Researcher: The site on ribonuclease VapC features a phenylalanine beside a cluster of acidic side chains.

The target is: MIILDTNVISELLIPAPNAAVSKWLGVQHASSVFTTAITEAEILYGLRLLPHGRRRSDLETAILPIFNEDMSGRVLPFDRDAADVYAIIATDRRNAGRPISQFDAQIAAIAISRGASLATRNVSDFEGIGLQIINPWENR

The starting minibinder is: MSRRERRRERYARLARRAFNEGGLEGYLRIVARVAGGDTGELYDNIMEQRREDRANSPEALERRRRRR

The two are predicted to dock like this:
């Protein structure tokens, strides 16, 4: 089980994505690739900031089915198990003088609660919390 | 069915085929190609939200409250 952080999915939305990221994702088995409701929320927010019009409508038509249909069993929620892990991560990091942002802490908590790896560009933001991290930009 | 609806339906079928053949990578490459590179503002909106989350994180709020 590999969870994609928002920066991995967003990289593949640009016209010329990083070649290592594209190659890495292209060799993953589709059933092993997951994302989170946190990431879905971030992408939906970005869509809603676009001006009303054809561009927004076309992007919504292209992107929303990823979450509603194609990955409908692989968009992981922030549930009660993740909430328990979140409290540990967030307080441990605060007490160590290295607080973690709420989006990052929530995504990490989902990943740890599921025993999953996290694919992200921001390796340093997730170090030292018992999370297996994959950086597709560096192919691990 | 309107011209816009037909274009939208063709796009959805193409994207689904790409997903079945190449998974999420193939799907997202189709999205970027069909959008004609018009994904830049979406990308910027997503990244700005991440910067705002970092700026409003417990770390950032704690630094703003400290005396130096």
């Amino acid at each position: 089980m590999i969870i994609l952080d928002t920066n991995v999915i967003s990289e593949l939305l640009i016209p010329a994505p990083n070649a290592a990221v594209s190659k890495w994702l292209g060799v993953q088995h589709a059933s092993s690739v997951f994302t989170t409701a946190i990431t879905e929320a971030e992408i939906l927010y970005g869509l809603r900031l676009l001006p009303h019009g054809r561009r927004r409508s076309d992007l919504e038509t292209a992107i929303l089915p990823i979450f509603n249909e194609d990955m409908s069993g692989r968009v992981l929620p922030f549930d009660r198990d993740a909430a328990d892990v979140y409290a540990i991560i967030a307080t441990d990091r605060r007490n160590a003088g290295r607080p973690i942002s709420q989006f990052d802490a929530q995504i990490a908590a989902i990943a740890i609660s599921r025993g999953a790896s996290l694919a992200t560009r921001n390796v340093s933001d997730f170090e030292g919390i018992g999370l297996q991290i994959i950086n597709p930009w560096e192919n691990r | 069915m309107s011209r816009r609806e037909r274009r939208r339906e063709r796009y959805a079928r193409l994207a689904r085929r790409a997903f079945n053949e190449g998974g999420l990578e193939g799907y997202l490459r189709i999205v970027a190609r069909v959008a004609g590179g018009d994904t830049g503002e979406l990308y910027d909106n997503i990244m700005e939200q991440r910067r705002e989350d970092r700026a409003n994180s417990p770390e950032a709020l704690e630094r703003r409250r400290r005396r130096r």

Modeller: Every structure and change in binding here is computed, not measured. Replaced residues are the binder's, and the partners they touch are the target's. Each round starts from the incumbent, the best design so far.

Researcher: How does Y11F+F19E+G37F compare with the starting design?

Modeller: In helix 1, Tyr11 touches Ala62 and Phe19 touches Asp70, while loop residue Gly37 grazes Pro15. Predicted affinity is similar, so the start stays. The pose shifts: Phe37 meets Asp58, Leu59 and Ala62 as positions 11 and 19 disengage, perhaps an even trade.

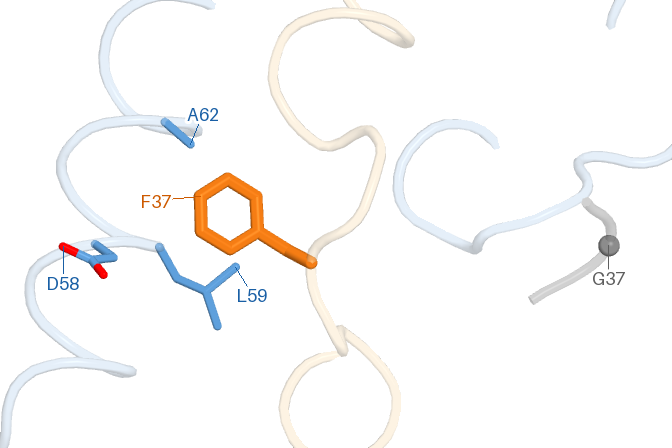
G37F beside target Asp58, Leu59 and Ala62, with the old binder overlaid on the new pose (old side chain gray, new orange, target blue). Here and below, any dashes link polar atoms that lie close in one sampled model; the description keeps to bonds found in a majority of the models.

Researcher: Give me a call on I46V+Q49M+E59L: keep, cut or indifferent?

Modeller: In helix 3, Ile46 touches Ile43, and Gln49 touches Glu42, Tyr45 and Phe103. Helix 4's Glu59 meets Pro99. Indifferent; predicted binding is flat. Those partners remain, and Val46 adds Glu42.

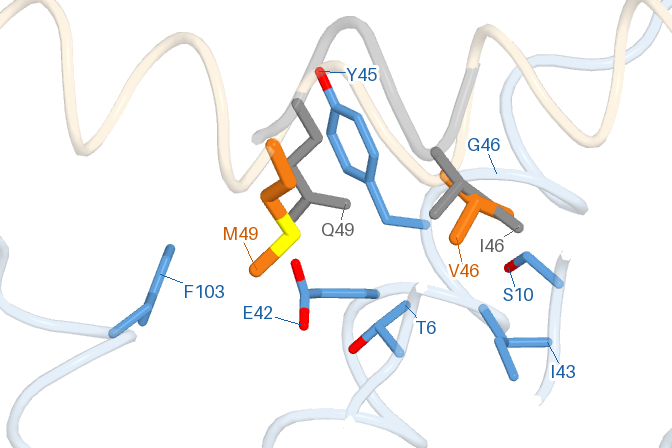
I46V+Q49M near target Glu42, Ile43, Tyr45 and Phe103.

Researcher: Does E25V+Y43H push predicted affinity up or down?

Modeller: Helix 2's Glu25 lies against Ser22, Leu25 and Gly26, and helix 3's Tyr43 against Ser10 and Ile14. Neither direction, the predictions suggest. Val25 touches Leu12 and Leu25, and His43 adds hydrogen bonds to Ser10, without evident net benefit.

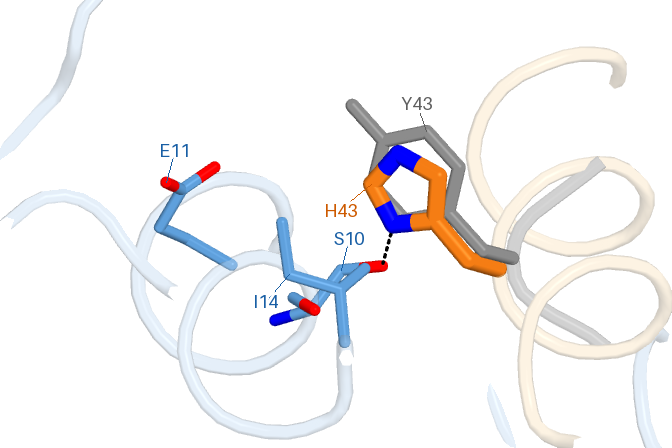
Y43H near target Ser10, Glu11 and Ile14.

Researcher: Is R7E+L28F expected to strengthen binding?

Modeller: Helix 1's Arg7 pairs with Asp58 but sits near the target's Arg54; helix 2's Leu28 touches Leu12 and Leu13. Yes, a gain is predicted, making this the incumbent. Glu7 has no steady partner, and Phe28 meets Leu12 and Leu25. Reduced repulsion or fuller hydrophobic packing could be responsible.

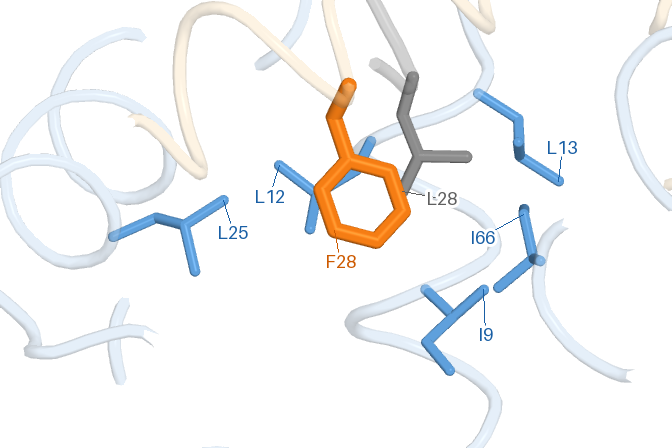
L28F among target Ile9, Leu12, Leu13, Leu25 and Ile66.

Researcher: How does D38A compare with the incumbent?

Modeller: Loop residue Asp38 rests against Arg55. The variant is predicted to fall short. Ala38 still touches Arg55, but binder Glu41 stops packing there. That arginine may prefer a polar neighbour.

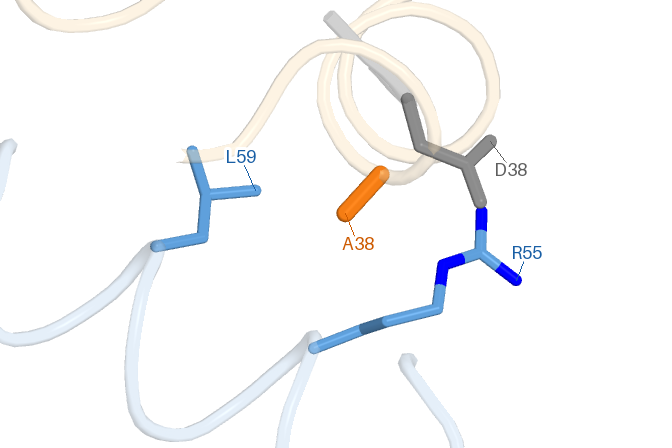
D38A beside target Arg55 and Leu59.

Researcher: Keep, cut or indifferent for F19L+Y43H+S57T?

Modeller: Phe19 touches Asp70 and Met71, Tyr43 touches Ser10, and loop residue Ser57 has no steady partner. Keep; predicted binding improves, giving a new incumbent. Leu19 retains Asp70, His43 hydrogen-bonds to Ser10, and Thr57 reaches Pro99. The credit can't be divided, and His43 also appeared in a neutral pair.

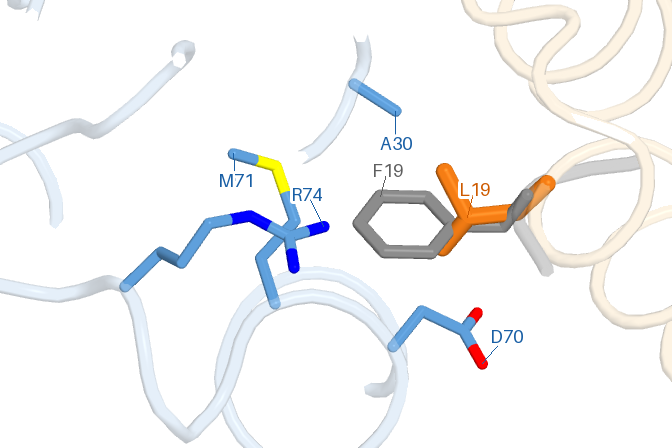
F19L near target Asp70, Met71 and Arg74.

Researcher: Up or down for R4E+Y27F+L42F?

Modeller: Helix 1's Arg4 touches the target's Arg54. Helix 2's Tyr27 touches Ile66 and hydrogen-bonds to Asp70. Helix 3's Leu42 meets Gly46, Leu47 and Leu59. Predicted affinity goes down. Glu4 only grazes its partner, Phe27 loses the hydrogen bond, and Phe42 extends to Leu13, Ile43, Leu50 and Ile63. The ring may crowd that pocket, though its effect isn't isolated.

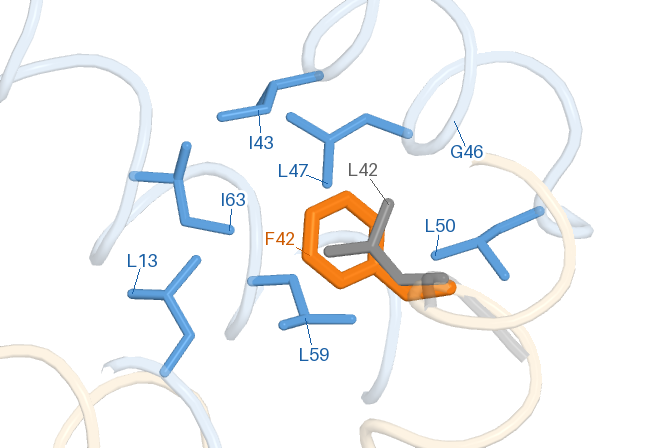
L42F among target Leu13, Gly46, Leu47, Leu59 and Ile63.

Researcher: Is Q49H likely to help?

Modeller: Gln49 lies against Tyr45 and Phe103. No, it is predicted to be neutral. Histidine keeps the same aromatic partners, apparently doing the same job.

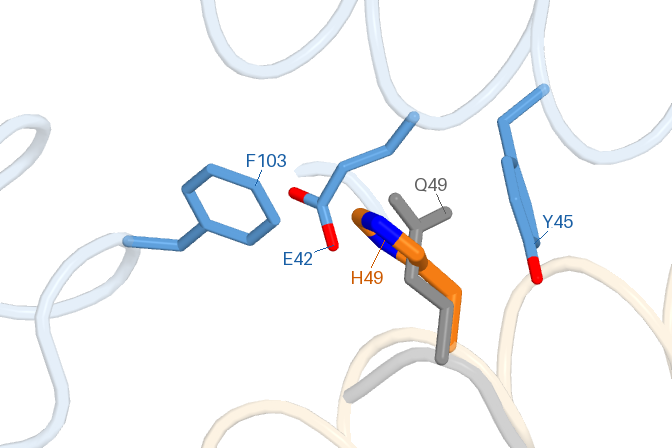
Q49H beside target Glu42, Tyr45 and Phe103.

Researcher: How does D38Q+H43Y+R50K compare?

Modeller: Asp38 touches Arg55, His43 bonds to Ser10, and helix 3's Arg50 forms salt bridges with Asp5, Glu42 and Asp104. Predicted affinity closely matches the incumbent, which stays. Gln38 adds Leu59, Tyr43 loses the hydrogen bond, and Lys50 bridges Glu42 and Asp104 only. Retaining positive charge may be enough there.

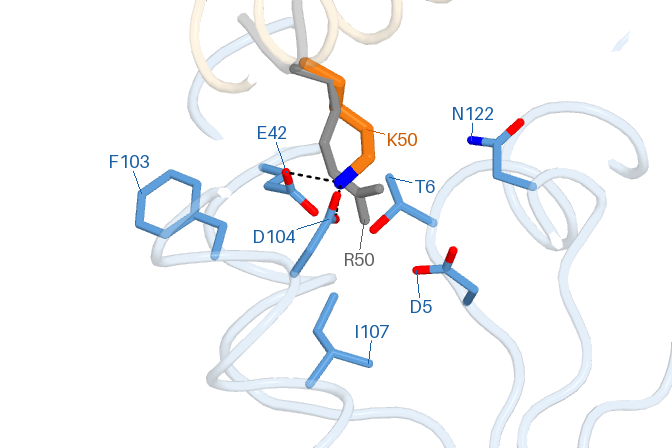
R50K near target Asp5, Glu42 and Asp104.

Researcher: Your call on R29Q?

Modeller: Helix 2's Arg29 has no lasting target contact here. Indifferent; modelled binding is flat. Glutamine finds no partner either, which probably explains it.

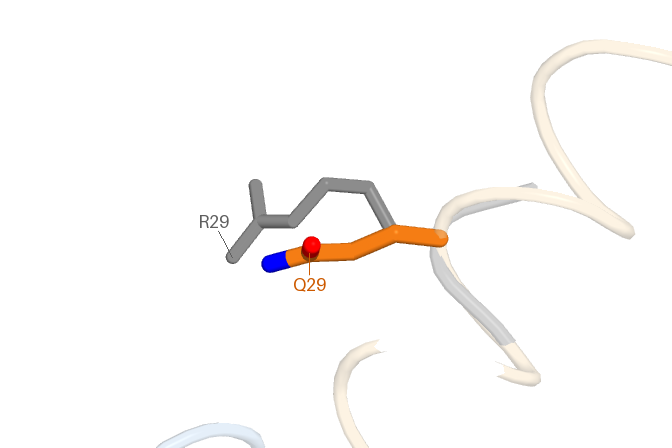
R29Q, with no target residue close enough to draw.

Researcher: Which way does E25W push predicted affinity?

Modeller: Glu25 rests on Ser22. Down, and sharply, in the predictions. Trp25 merely brushes Gly26, and binder Ala32 and Val34 lose target Leu13 and Thr61. The bulky ring probably fits poorly against this target helix.

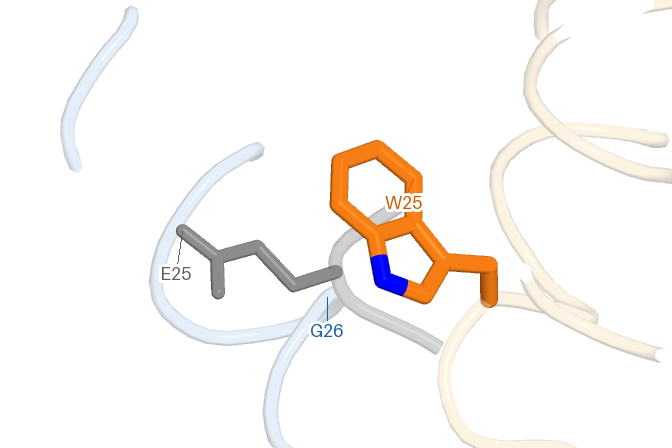
E25W near target Gly26, with the old binder overlaid on the new pose.

Researcher: Is A12R+Y27A+Q49H expected to strengthen binding?

Modeller: Helix 1's Ala12 has no steady partner, Tyr27 engages Ile66 and Asp70, and Gln49 touches Tyr45 and Phe103. Yes, predicted binding improves, and this becomes the incumbent. Arg12 touches Pro65 and forms salt bridges with Glu69 and Asp70, Ala27 hardly reaches its partners, and His49 adds a hydrogen bond to Glu42. Q49H alone was neutral, so the gain probably involves the other replacements.

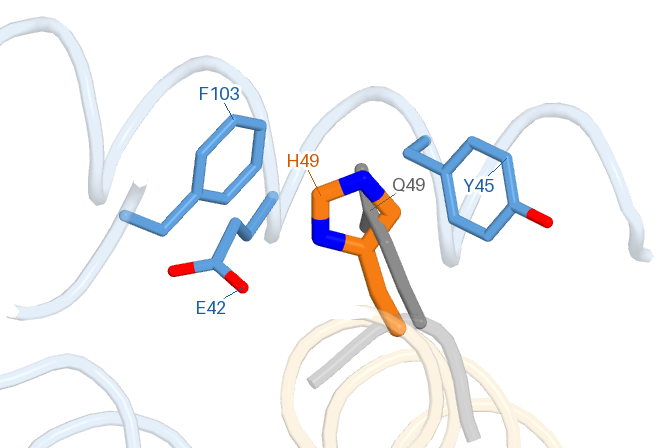
Q49H with target Glu42, Tyr45 and Phe103.

Researcher: How does Y11I compare?

Modeller: Tyr11 now lacks any steady contact. The variant is predicted to outperform the incumbent and replaces it. Ile11 settles against Asp58, Thr61 and Ala62. A compact, branched hydrophobe seems to fit this helix face better than an aromatic ring.

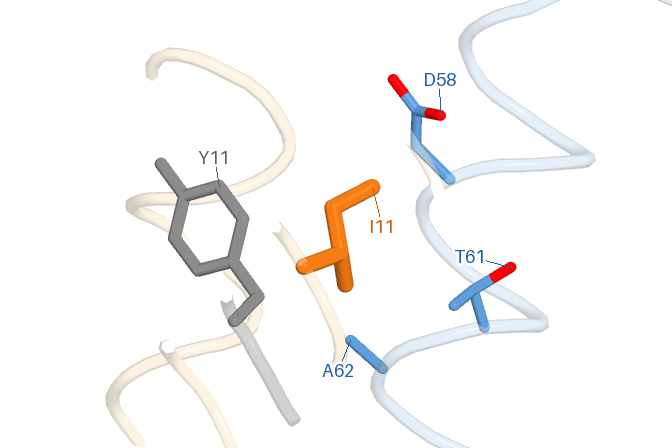
Y11I beside target Asp58, Thr61 and Ala62.

Researcher: Keep, cut or indifferent for A35M+L42M?

Modeller: Helix 2's Ala35 touches Leu59, as does Leu42, which also meets Gly46, Leu47 and Leu50. Cut; predicted binding worsens greatly. Met35 adds Asp58, Met42 trades Leu50 and Leu59 for Leu13 and Ile63, and binder Ile11 loses Asp58 and Thr61. The longer side chains may disturb neighbouring packing.

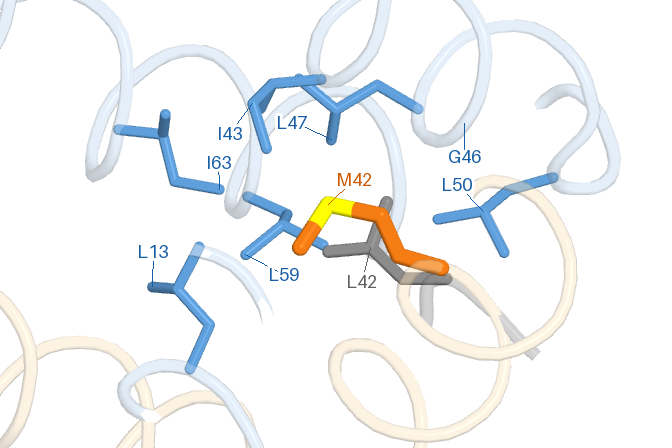
L42M among target Leu13, Gly46, Leu47 and Ile63.

Researcher: Up or down for D44R?

Modeller: Helix 3's Asp44 makes no steady contact. Neither direction is predicted. Arg44 is also unengaged, so charge here seems unimportant.

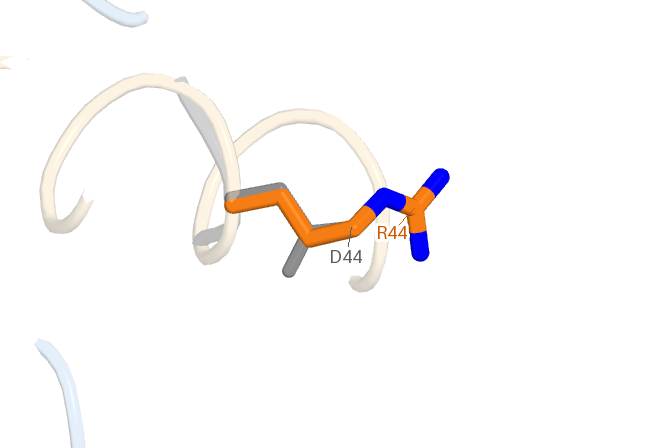
D44R, with no target residue within drawing range.

Researcher: Is G36P likely to help?

Modeller: Loop residue Gly36 has no steady partner. No, it is predicted to weaken binding. Pro36 has none either, but binder Val34 loses Asp58 and Ala62, and binder Arg29 switches hydrogen-bond partners. Proline's constrained backbone may distort the turn.

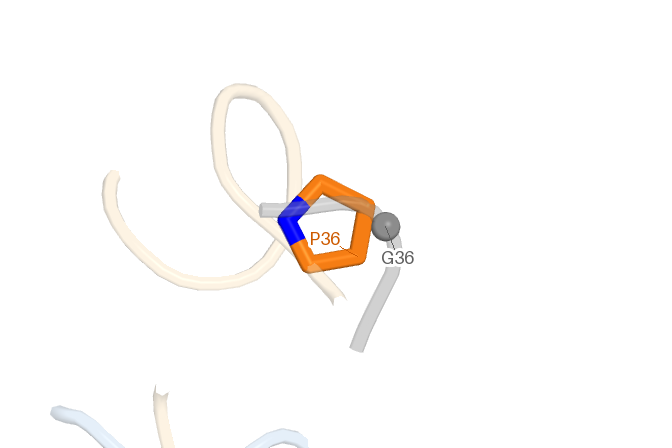
G36P, with no target residue near enough to show.

Researcher: How does E25N+D38E+D53H compare?

Modeller: Glu25 bonds to Ser22 and touches Leu25 and Gly26. Asp38 pairs with Arg55. Helix 3's Asp53 hydrogen-bonds to Ser101 and the backbone of Gln102 and Phe103. Predicted affinity falls far short. Asn25 keeps Ser22 and Leu25, and Glu38 keeps the salt bridge, but His53 only leans on Phe103. Its lost hydrogen bonds are the likeliest cause, though unproven.

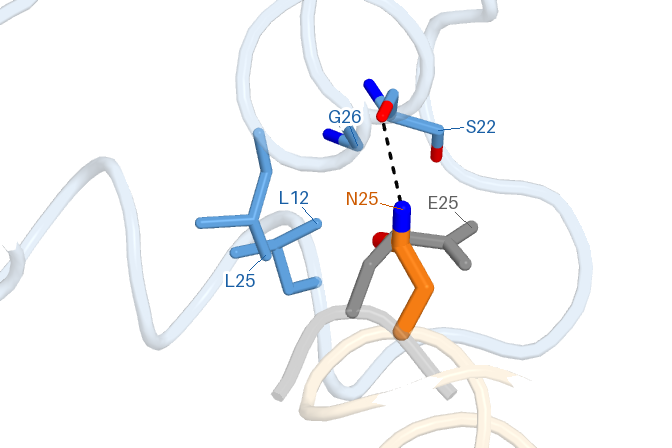
E25N near target Leu12, Ser22, Leu25 and Gly26.

Researcher: Your call on I11K?

Modeller: Ile11 sits against Asp58, Thr61 and Ala62. Cut; predicted binding drops steeply. Lys11 holds no steady contact, even with acidic Asp58, suggesting this spot needs hydrophobic packing.

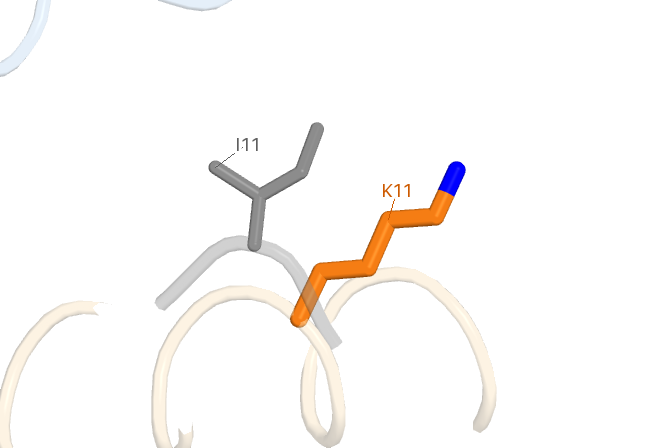
I11K, with the old binder overlaid on the new pose and no target residue close enough to draw.

Researcher: Which design is best overall?

Modeller: The one carrying R7E+Y11I+A12R+F19L+Y27A+L28F+Y43H+Q49H+S57T. It is predicted to bind far better than the start, with a confidently modelled interface.

Its sequence is: MSRRERERERIRRLARRALNEGGLEGAFRIVARVAGGDTGELHDNIMEHRREDRANTPEALERRRRRR

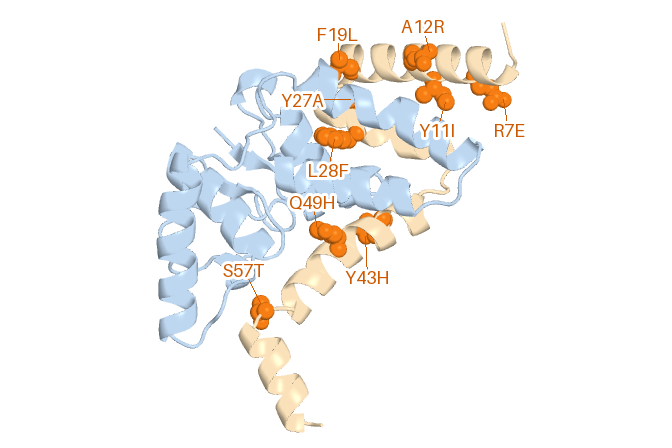
The final complex, with the target pale blue, the binder pale orange and replaced side chains as orange spheres.

Researcher: What does this target want from a binder?

Modeller: The predictions favor well-sized hydrophobes against its helices. Binder Ile11 has the clearest support. Phe28 covers the patch around target Leu12, Leu13 and Leu25, while binder Leu42 sits against Gly46 and Leu47.

Around these, they favor complementary polar groups: binder Asp38 beside target Arg55, Glu25 and His43 bonding to target serines, a positive residue at 50 facing the acidic cluster, and Asp53 holding the target's Ser101 to Phe103 loop. Much of that rests on contacts and combined replacements.

They disfavor lysine at binder position 11, tryptophan at 25, proline at 36 and alanine at 38. Less certainly, they also disfavor larger side chains at 35 and 42 and histidine at 53.